Engineer: The target is D-ribose pyranase from Proteus mirabilis: MKKGVLLNSSISSVIARLGHTDKITIADAGLPIPSSVERIDLALTQGIPDFMSVLQTITHEMQVEAVMLAIEIKNINPLLFSEITRYLHLLEQQQKKPIEIIYVTHEEFKTQLPDNKAVIRTGECSPYANIVLFSGVTF

The starting antibody Fv, numbered sequentially along each chain, is: VH: EVQLVQSGAEVKKPGESLKISCKGSGYDDTNYSIGWVRQMPGKGLEWMGIIRLYDSDTRYSPSFQGQVTISADKSITTAYLQWSSLKASDTAMYYCARVQGVLGMSYWGQGTLVTVSS VL: DIVMTQTPLSSPVTLGQPASISCRSSQSVDKKKGRVIFSWLQQRPGQPPRLLIYDIKYRKSGVPDRFSGSGAGTDFTLKISRVEAEDVGVYYCMQDVDGTFTFGGGTKVEIK

Predicted starting complex, target first:
Amino acid sequence: MKKGVLLNSSISSVIARLGHTDKITIADAGLPIPSSVERIDLALTQGIPDFMSVLQTITHEMQVEAVMLAIEIKNINPLLFSEITRYLHLLEQQQKKPIEIIYVTHEEFKTQLPDNKAVIRTGECSPYANIVLFSGVTF
Amino acid sequence: EVQLVQSGAEVKKPGESLKISCKGSGYDDTNYSIGWVRQMPGKGLEWMGIIRLYDSDTRYSPSFQGQVTISADKSITTAYLQWSSLKASDTAMYYCARVQGVLGMSYWGQGTLVTVSS
Amino acid sequence: DIVMTQTPLSSPVTLGQPASISCRSSQSVDKKKGRVIFSWLQQRPGQPPRLLIYDIKYRKSGVPDRFSGSGAGTDFTLKISRVEAEDVGVYYCMQDVDGTFTFGGGTKVEIK
Repeated sequence: MKKGVLLNSSISSVIARLGHTDKITIADAGLPIPSSVERIDLALTQGIPDFMSVLQTITHEMQVEAVMLAIEIKNINPLLFSEITRYLHLLEQQQKKPIEIIYVTHEEFKTQLPDNKAVIRTGECSPYANIVLFSGVTF
Repeated sequence: EVQLVQSGAEVKKPGESLKISCKGSGYDDTNYSIGWVRQMPGKGLEWMGIIRLYDSDTRYSPSFQGQVTISADKSITTAYLQWSSLKASDTAMYYCARVQGVLGMSYWGQGTLVTVSS
Repeated sequence: DIVMTQTPLSSPVTLGQPASISCRSSQSVDKKKGRVIFSWLQQRPGQPPRLLIYDIKYRKSGVPDRFSGSGAGTDFTLKISRVEAEDVGVYYCMQDVDGTFTFGGGTKVEIK
């Protein structure tokens, strides 16, 4: 059995193959995912797994240099936005390297999805609960 | 919304010191970098250097190493460009730009015109 | 040192006609070899530069769809499908290699 907290084999395989600046997306249940990109569908039912649990589990195993959020989250889903930004500050301290937050429109967010190594779908049903993680280097 | 506001135009004499500022505001915290760019009258853009606000990690273009000092005060989200002794050839427009991941130089300040003449 | 060579230096264009601007880098822009970002900037007369196209092909929010970017390796192109009066200005390519920036020399677009 793996000793780390991330047990999902598909996600583990994607993270192990990430190069510098490669990206993955953690998505809410409603995000349109292009057929051209690897879909890792974790959604069991409404709210399970939730967005924050998936984010925290993945970022335990992945060095993150930047993230991308749709700007609409700030006004439409402010509670989750606050949870995300608070968590990113903690993650930044744990990594001892800065994490940039890049805001784009939701349309720009969707346009870049085909260039991701994978899109991980959660059961999260709150709006604009999507994040792109850009892989950093540990050295 | 993200904004970069630079300090006002300066008129100086050769040999004088100068420090100009670039203050950021908007949705961001201190997790970005500020680049400085010179544009001499009628000329193109020249990268001078960059500072990461998180830890003040600073890099200079070889052409500007030792010619200027780039610094920051992240508590007020402000970057600085400084000369210890100005030359007439320092007459130019100076821009700051926010550097963000894949966006590159995503937002630009309005510019600070520096005029150095005897 | 990386050199970015833009052609043409000046592009006088009839209103409503296309314009094409080329940028050649002295080093390959290979996204698999670390952090390398290629962008296009627009500087209208009397204004600061602004980001137009990032990461080779993506339009920044608010940039009209008549602007498109393409390219790979050492060769990159900015196209304006139908030039409008507001497109007058100087266009710069820019390369970011691990926090080290290089600008092209600029291409002036003007209405003839």

Analyst: Every structure and binding outcome here comes from a model, and none is measured.

Engineer: What does VH Q100H+V102I do? In CDR-H3, Gln100 grazes target residues 100 to 102, and Val102 rests against target Phe134.

Analyst: Predicted binding is far weaker than for the starting design, with no reliable bound structure to show which change is responsible.

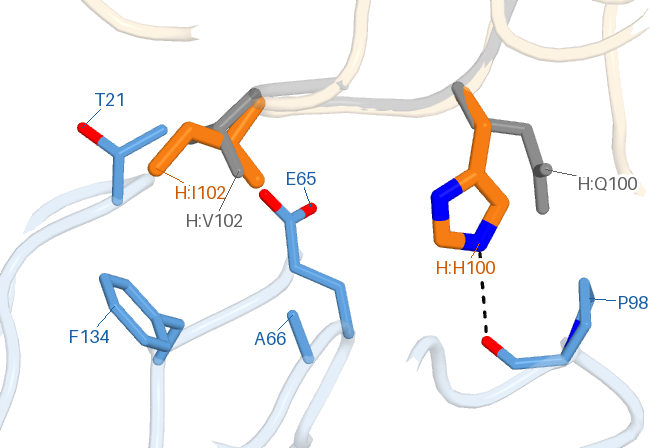
VH Q100H+V102I is overlaid near target Glu65, Ala66 and Phe134, with old side chains gray, new ones orange and target residues blue. Dashes in these pictures mark polar contacts in a single prediction; the text follows the consensus of the predictions, so the two can differ.

Engineer: And VH D28W+Y54F with VL R35H+Y58D? VH Asp28 has no stable contact, and VH Tyr54 touches target Pro98. VL Arg35 meets target Thr21 and Glu100, while VL Tyr58 meets target Thr111, Gln112 and Asp115.

Analyst: The calculation strongly disfavors it and cannot place the antibody confidently. Losing the salt bridge to target Glu100 and putting an acid near target Asp115 are plausible costs.

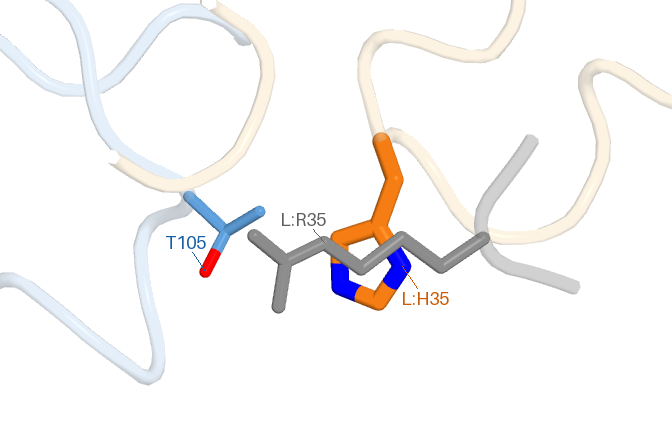
VL R35H is overlaid near target Thr105.

Engineer: What about VH D29L with VL S61Y? Asp29 has no lasting contact, and Ser61 hydrogen-bonds through its backbone to target Glu108.

Analyst: It scores far below the start. The pose is uncertain, so the cause stays open.

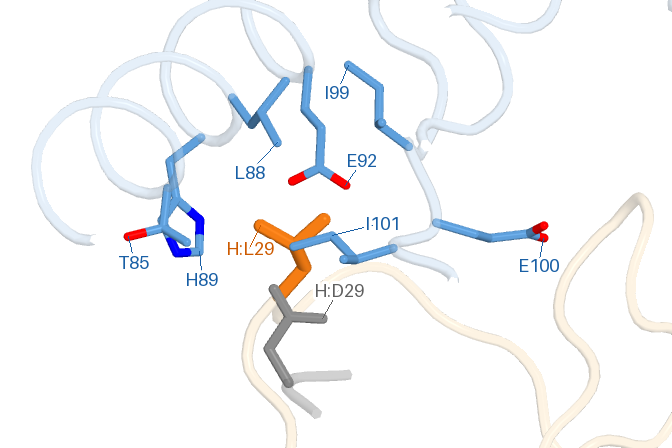
VH D29L is shown with target Leu88, His89 and Glu92.

Engineer: VL R35S+S61R replaces the partners of target Glu100 and Glu108. What happens?

Analyst: The modelled interaction gets much weaker, without a dependable pose. Serine cannot keep the salt bridge at VL 35, which may contribute.

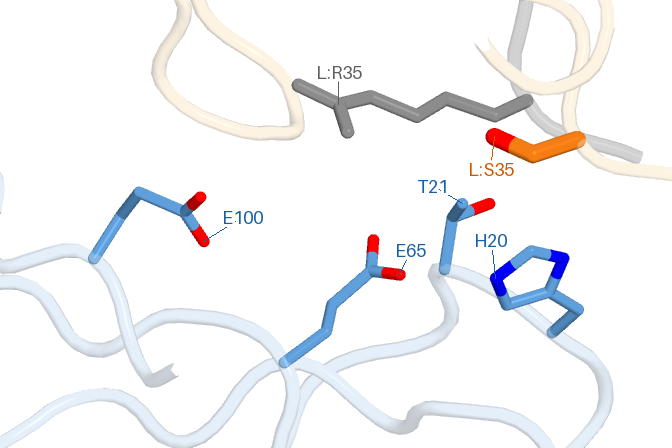
VL R35S appears with target Thr21, Glu65 and Glu100.

Engineer: And VH V102I alone, at the contact with target Phe134?

Analyst: Predicted binding is weaker, and the placement is unsure. Isoleucine adds just one carbon, so space here may be tight.

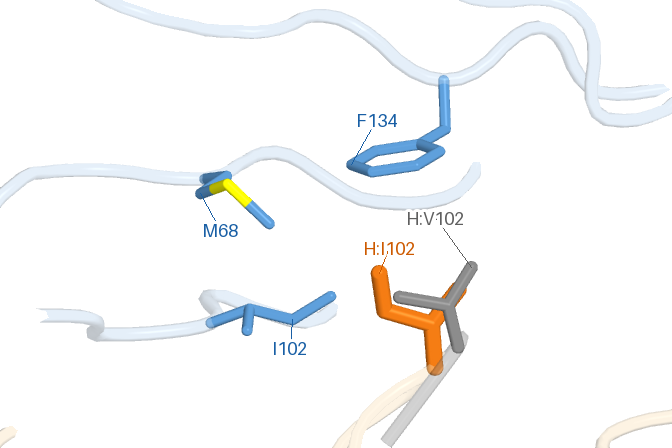
VH V102I is shown with target Met68, Ile102 and Phe134.

Engineer: How does VH D29F+G101R+S106A with VL V36H fare? Only Gly101 has a consistent contact, a backbone hydrogen bond to target Glu100.

Analyst: This mutant is heavily disfavored. With no trustworthy structure, I cannot single out a change.

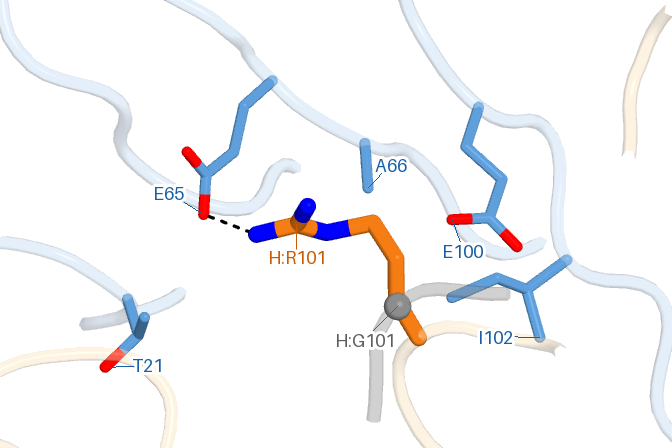
VH G101R appears with target Glu65, Ala66 and Glu100.

Engineer: What about VL S61G, where the backbone bonds to target Glu108?

Analyst: It scores about level with the start, which remains the current lead. Glycine keeps that bond, suggesting the serine side chain is dispensable.

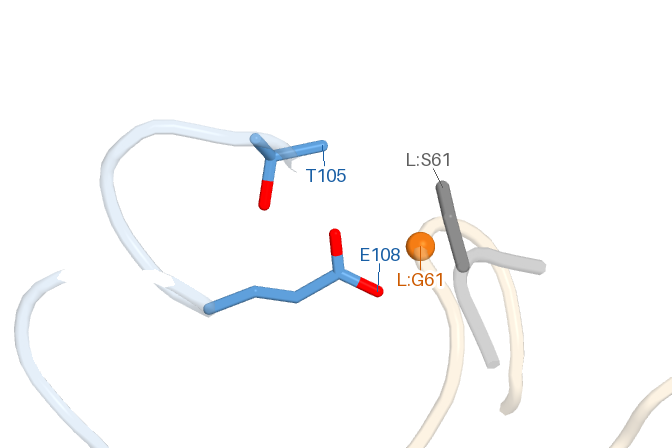
VL S61G is shown with target Thr105 and Glu108.

Engineer: And VH Y27D with VL R35D? Tyr27 lies against target Ile71, Lys74 and Tyr103, and Arg35 pairs with target Glu100.

Analyst: Predicted binding is much weaker, and no clear pose emerges. Lost aromatic packing and a charge reversal beside a target acid could both hurt.

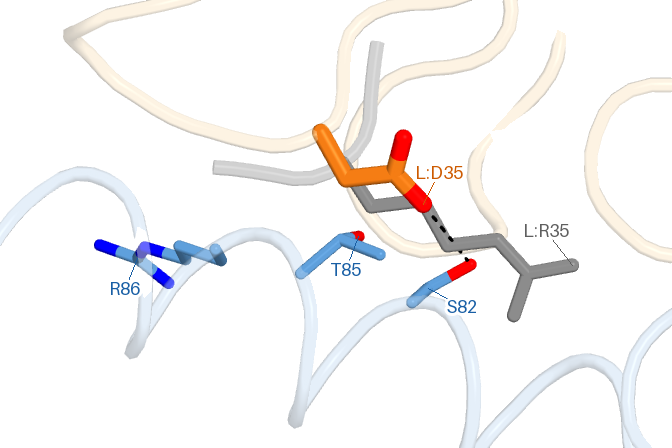
VL R35D is overlaid near target Ser82, Thr85 and Arg86.

Engineer: VH G101I adds a side chain where glycine offers only its backbone bond to target Glu100. What follows?

Analyst: The modelled interaction gets stronger, and this becomes the current lead. Isoleucine keeps the bond and packs against target Glu65, Ala66 and Glu100, probably filling space that glycine leaves empty. Elsewhere, VH Val102 reaches target Ile102 and VH Asp28 forms a salt bridge with target Lys74, though VH Asn31 loses its bond to the target Ile99 backbone.

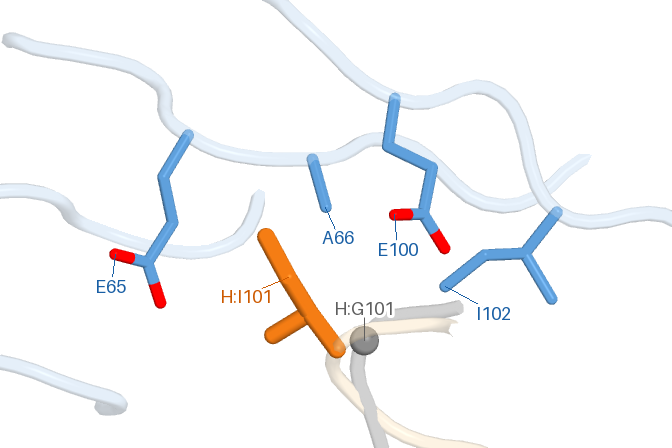
VH G101I appears with target Glu65, Ala66, Glu100 and Ile102.

Engineer: What of VH T30Y+I101H with VL R35N+R59N? Besides Ile101's packing, Thr30 hydrogen-bonds to target Glu92, Arg35 now pairs with target Glu65, and Arg59 brushes target Glu108.

Analyst: It scores below the current lead. VH His101 hydrogen-bonds to target Glu65, and VH Tyr30 meets target Tyr103 instead of Glu92. VL Asn35 still touches target Thr21 but lacks the salt bridge, one possible reason for the drop.

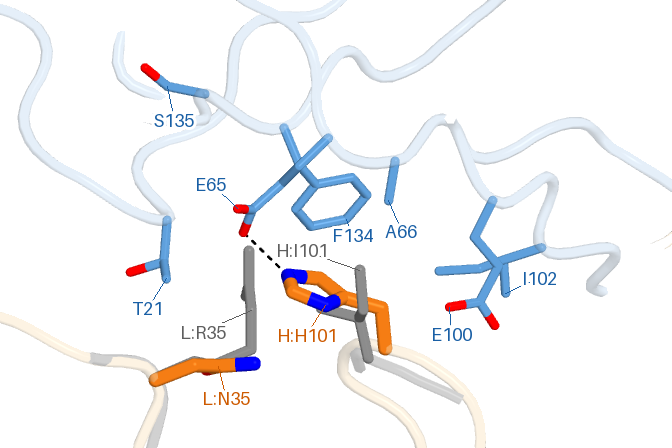
VH I101H and VL R35N are shown with target Thr21, Glu65 and Ala66.

Engineer: And VH Y54G, removing the ring that rests on target Pro98?

Analyst: Predicted binding is essentially unchanged, so the current lead keeps tyrosine. The contact disappears while others form, including a hydrogen bond from VL Tyr58 to target Lys23. The ring may contribute little, or those gains may compensate.

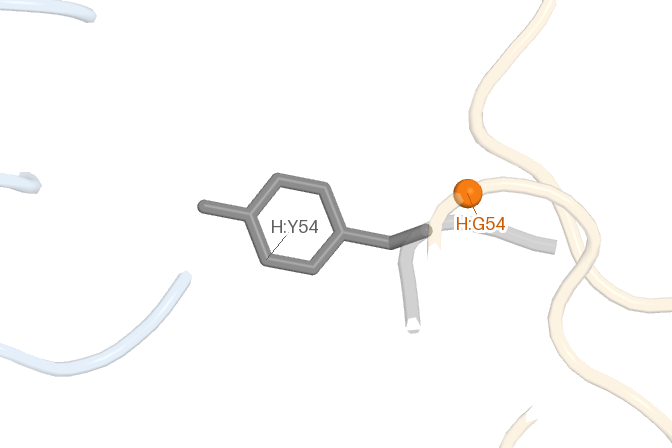
VH Y54G is overlaid, with no target residue close enough to draw.

Engineer: Does VH R98E matter, given that Arg98 has no regular target partner?

Analyst: The calculation is indifferent, and the change is not kept. Glutamate finds no partner either, which may be why the charge reversal is tolerated.

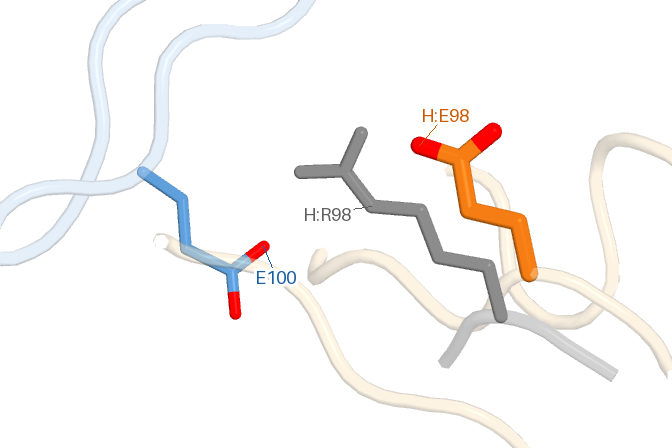
VH R98E appears with target Glu100.

Engineer: How about VH Q100Y with VL Y58R? Gln100 leans on target Glu100, while Tyr58 touches target Gln112 and hydrogen-bonds to target Asp115.

Analyst: It scores far below the current lead, with no credible pose. Arginine might seem suited to an aspartate, but lost ring packing or added bulk at VH 100 could outweigh that.

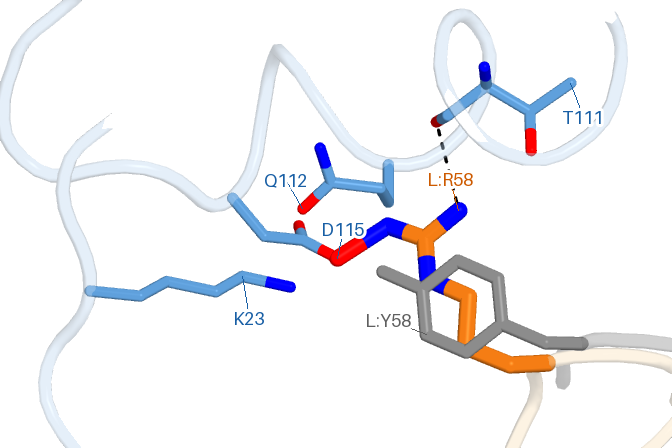
VL Y58R is shown with target Lys23, Gln112 and Asp115.

Engineer: And VH I101Y with VL S61N? Ile101 covers target Glu65, Ala66 and Glu100, and Ser61 bonds to target Glu108.

Analyst: The modelled interaction stays about the same, and neither change is kept. Both backbone bonds survive. VH Tyr101 hydrogen-bonds to target Glu65 and reaches target Ile102 and Phe134, while VL Asn61 touches target Thr105. Losses elsewhere, including the salt bridge to target Lys74, may offset this.

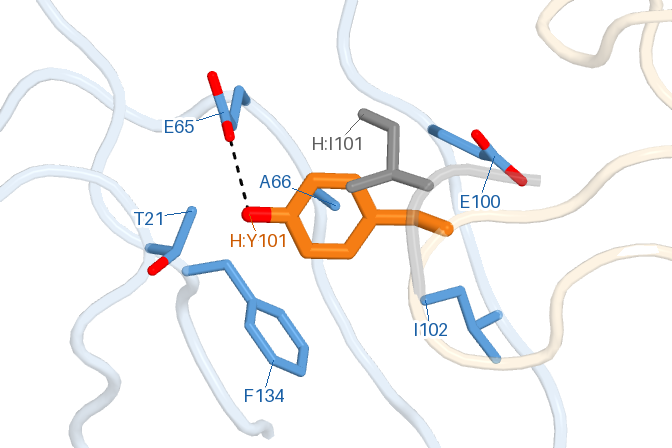
VH I101Y appears with target Glu65, Ile102 and Phe134.

Engineer: What does VH S106D with VL G99D do? Neither original residue holds a target contact.

Analyst: The calculation favors it, making it the current lead. Neither aspartate engages the target, but VH Asn31 regains its bond to the target Ile99 backbone, and VH Gln100 bonds to the target Ile101 backbone. The benefit may be indirect, through loop shape, and cannot be assigned to either change.

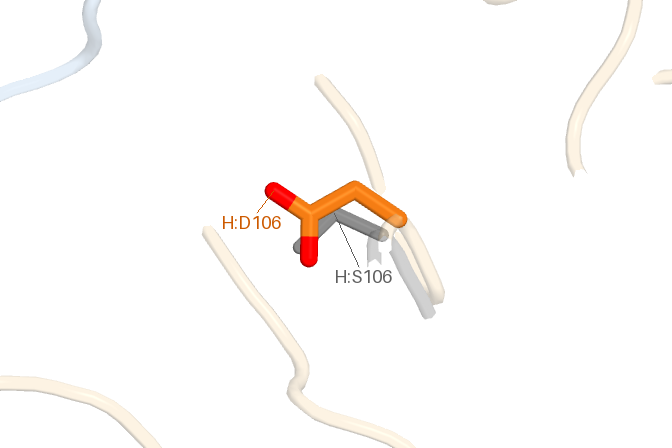
VH S106D is shown, with no target residue close enough to draw.

Engineer: And VH I101R with VL V97R? Ile101 still packs beside target Glu65 and Glu100, and Val97 has no stable contact.

Analyst: Predicted binding is weaker. VH Arg101 keeps the packing and backbone bond and adds a salt bridge to target Glu65, while VL Arg97 gains no partner. The contacts do not explain the decline.

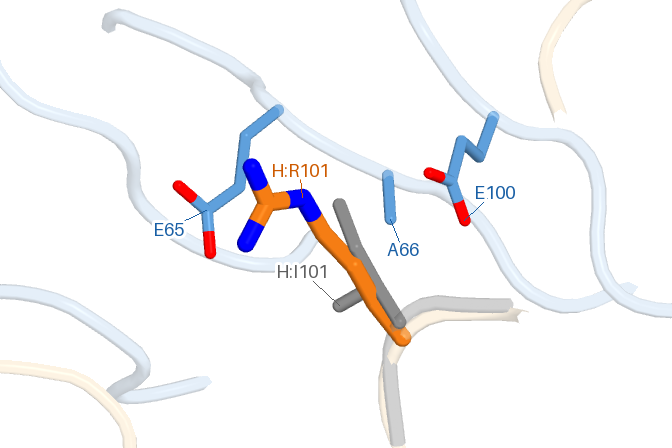
VH I101R appears with target Glu65, Ala66 and Glu100.

Engineer: What about VH D29L with VL K57Y+R59N+K60N? Lys57 forms a salt bridge with target Asp115. Asp29 skims target Ile101, and Arg59 and Lys60 skim target Glu108.

Analyst: This mutant is strongly disfavored, and its binding geometry is unresolved. Removing three positive charges near target acids is a plausible cause, although D29L could contribute.

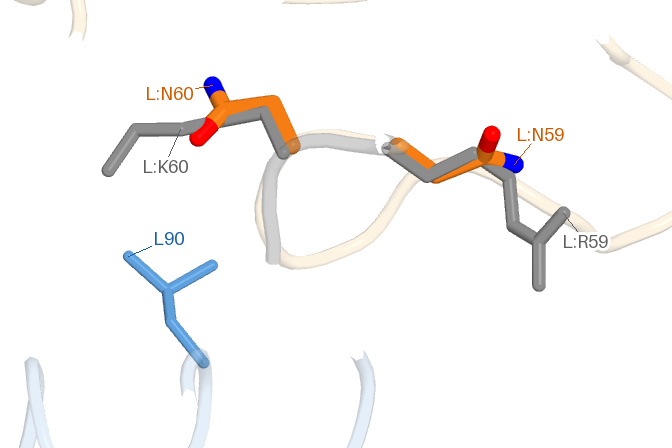
VL R59N+K60N is overlaid near target Leu90.

Engineer: How does VH L103I with VL V29L+D30Q+I37L do? Leu103 sits against target Ile102, and the three VL residues lack persistent contacts.

Analyst: It scores above the current lead, and all four changes carry forward. VH Ile103 keeps the same partner and the VL residues gain none, so the contacts leave the gain unexplained.

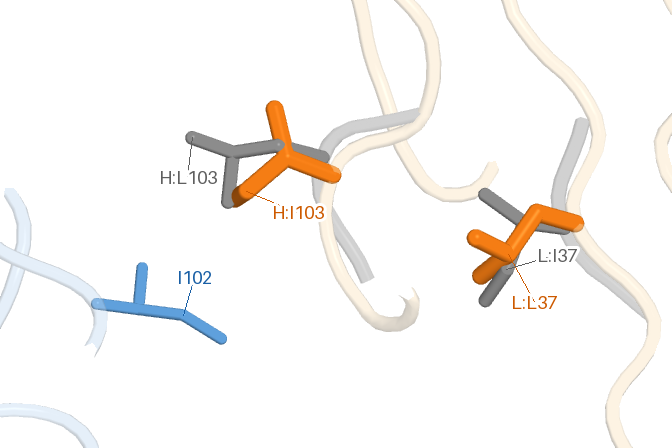
VH L103I and VL I37L are shown with target Ile102.

Engineer: And VH D28E with VL R59V? Asp28 pairs with target Lys74, and Arg59 lightly touches target Glu108.

Analyst: Predicted binding is slightly stronger, and both changes are kept. VH Glu28 loses the salt bridge and VL Val59 only grazes target Glu108, so the small gain has no evident cause.

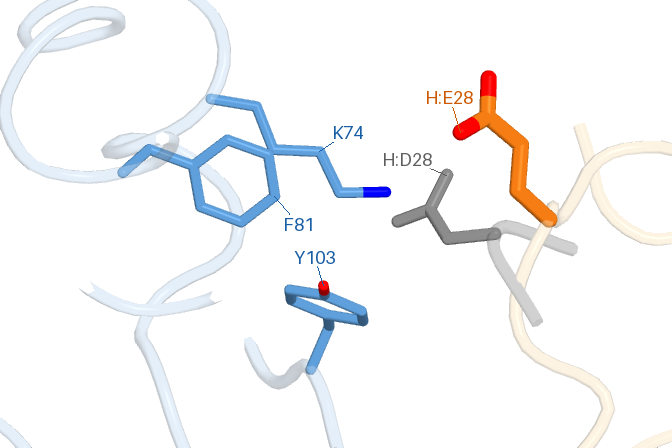
VH D28E appears with target Lys74, Phe81 and Tyr103.

Engineer: Which design is best overall?

Analyst: The one carrying VH D28E+G101I+L103I+S106D and VL V29L+D30Q+I37L+R59V+G99D. It scores far above the start and has a confidently predicted interface: VH: EVQLVQSGAEVKKPGESLKISCKGSGYEDTNYSIGWVRQMPGKGLEWMGIIRLYDSDTRYSPSFQGQVTISADKSITTAYLQWSSLKASDTAMYYCARVQIVIGMDYWGQGTLVTVSS VL: DIVMTQTPLSSPVTLGQPASISCRSSQSLQKKKGRVLFSWLQQRPGQPPRLLIYDIKYVKSGVPDRFSGSGAGTDFTLKISRVEAEDVGVYYCMQDVDDTFTFGGGTKVEIK

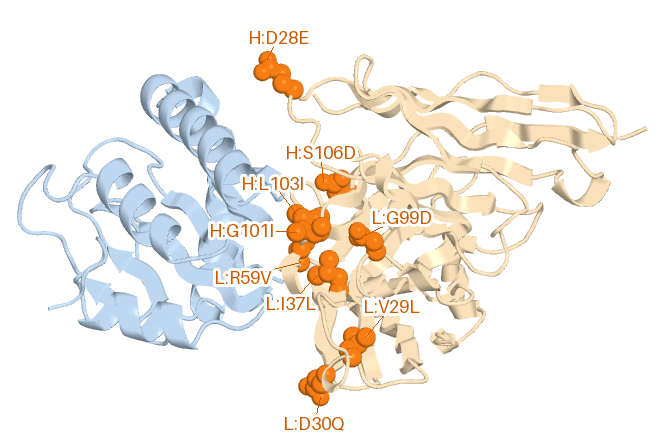
The final complex shows the target in pale blue, the binder in pale orange and side chains that differ from the start as orange spheres.

Engineer: What does this target want from a binder?

Analyst: The predictions favor a hydrophobic CDR-H3 tip against target Glu65, Ala66, Glu100, Ile102 and Phe134. Isoleucine at VH 101, with its backbone bond intact, is the only isolated gain, though tyrosine appears tolerated. Valine is preferred over isoleucine at VH 102, and leucine or isoleucine fits VH 103.

Around that patch, they favor polar partners. VH Asn31 and Gln100 hydrogen-bond to the target backbone, with Asn31 also reaching target Glu92. VL Arg35 pairs with target Glu65, VL Lys57 and Tyr58 engage target Asp115, and framework VL Tyr54 bonds to target Glu108 and Gln112.

They argue against replacing VL Arg35, Lys57 or Tyr58, putting a ring at VH 100, or using arginine at VH 101 merely because acids are nearby. Each of those warnings, however, rests on mutants with several changes.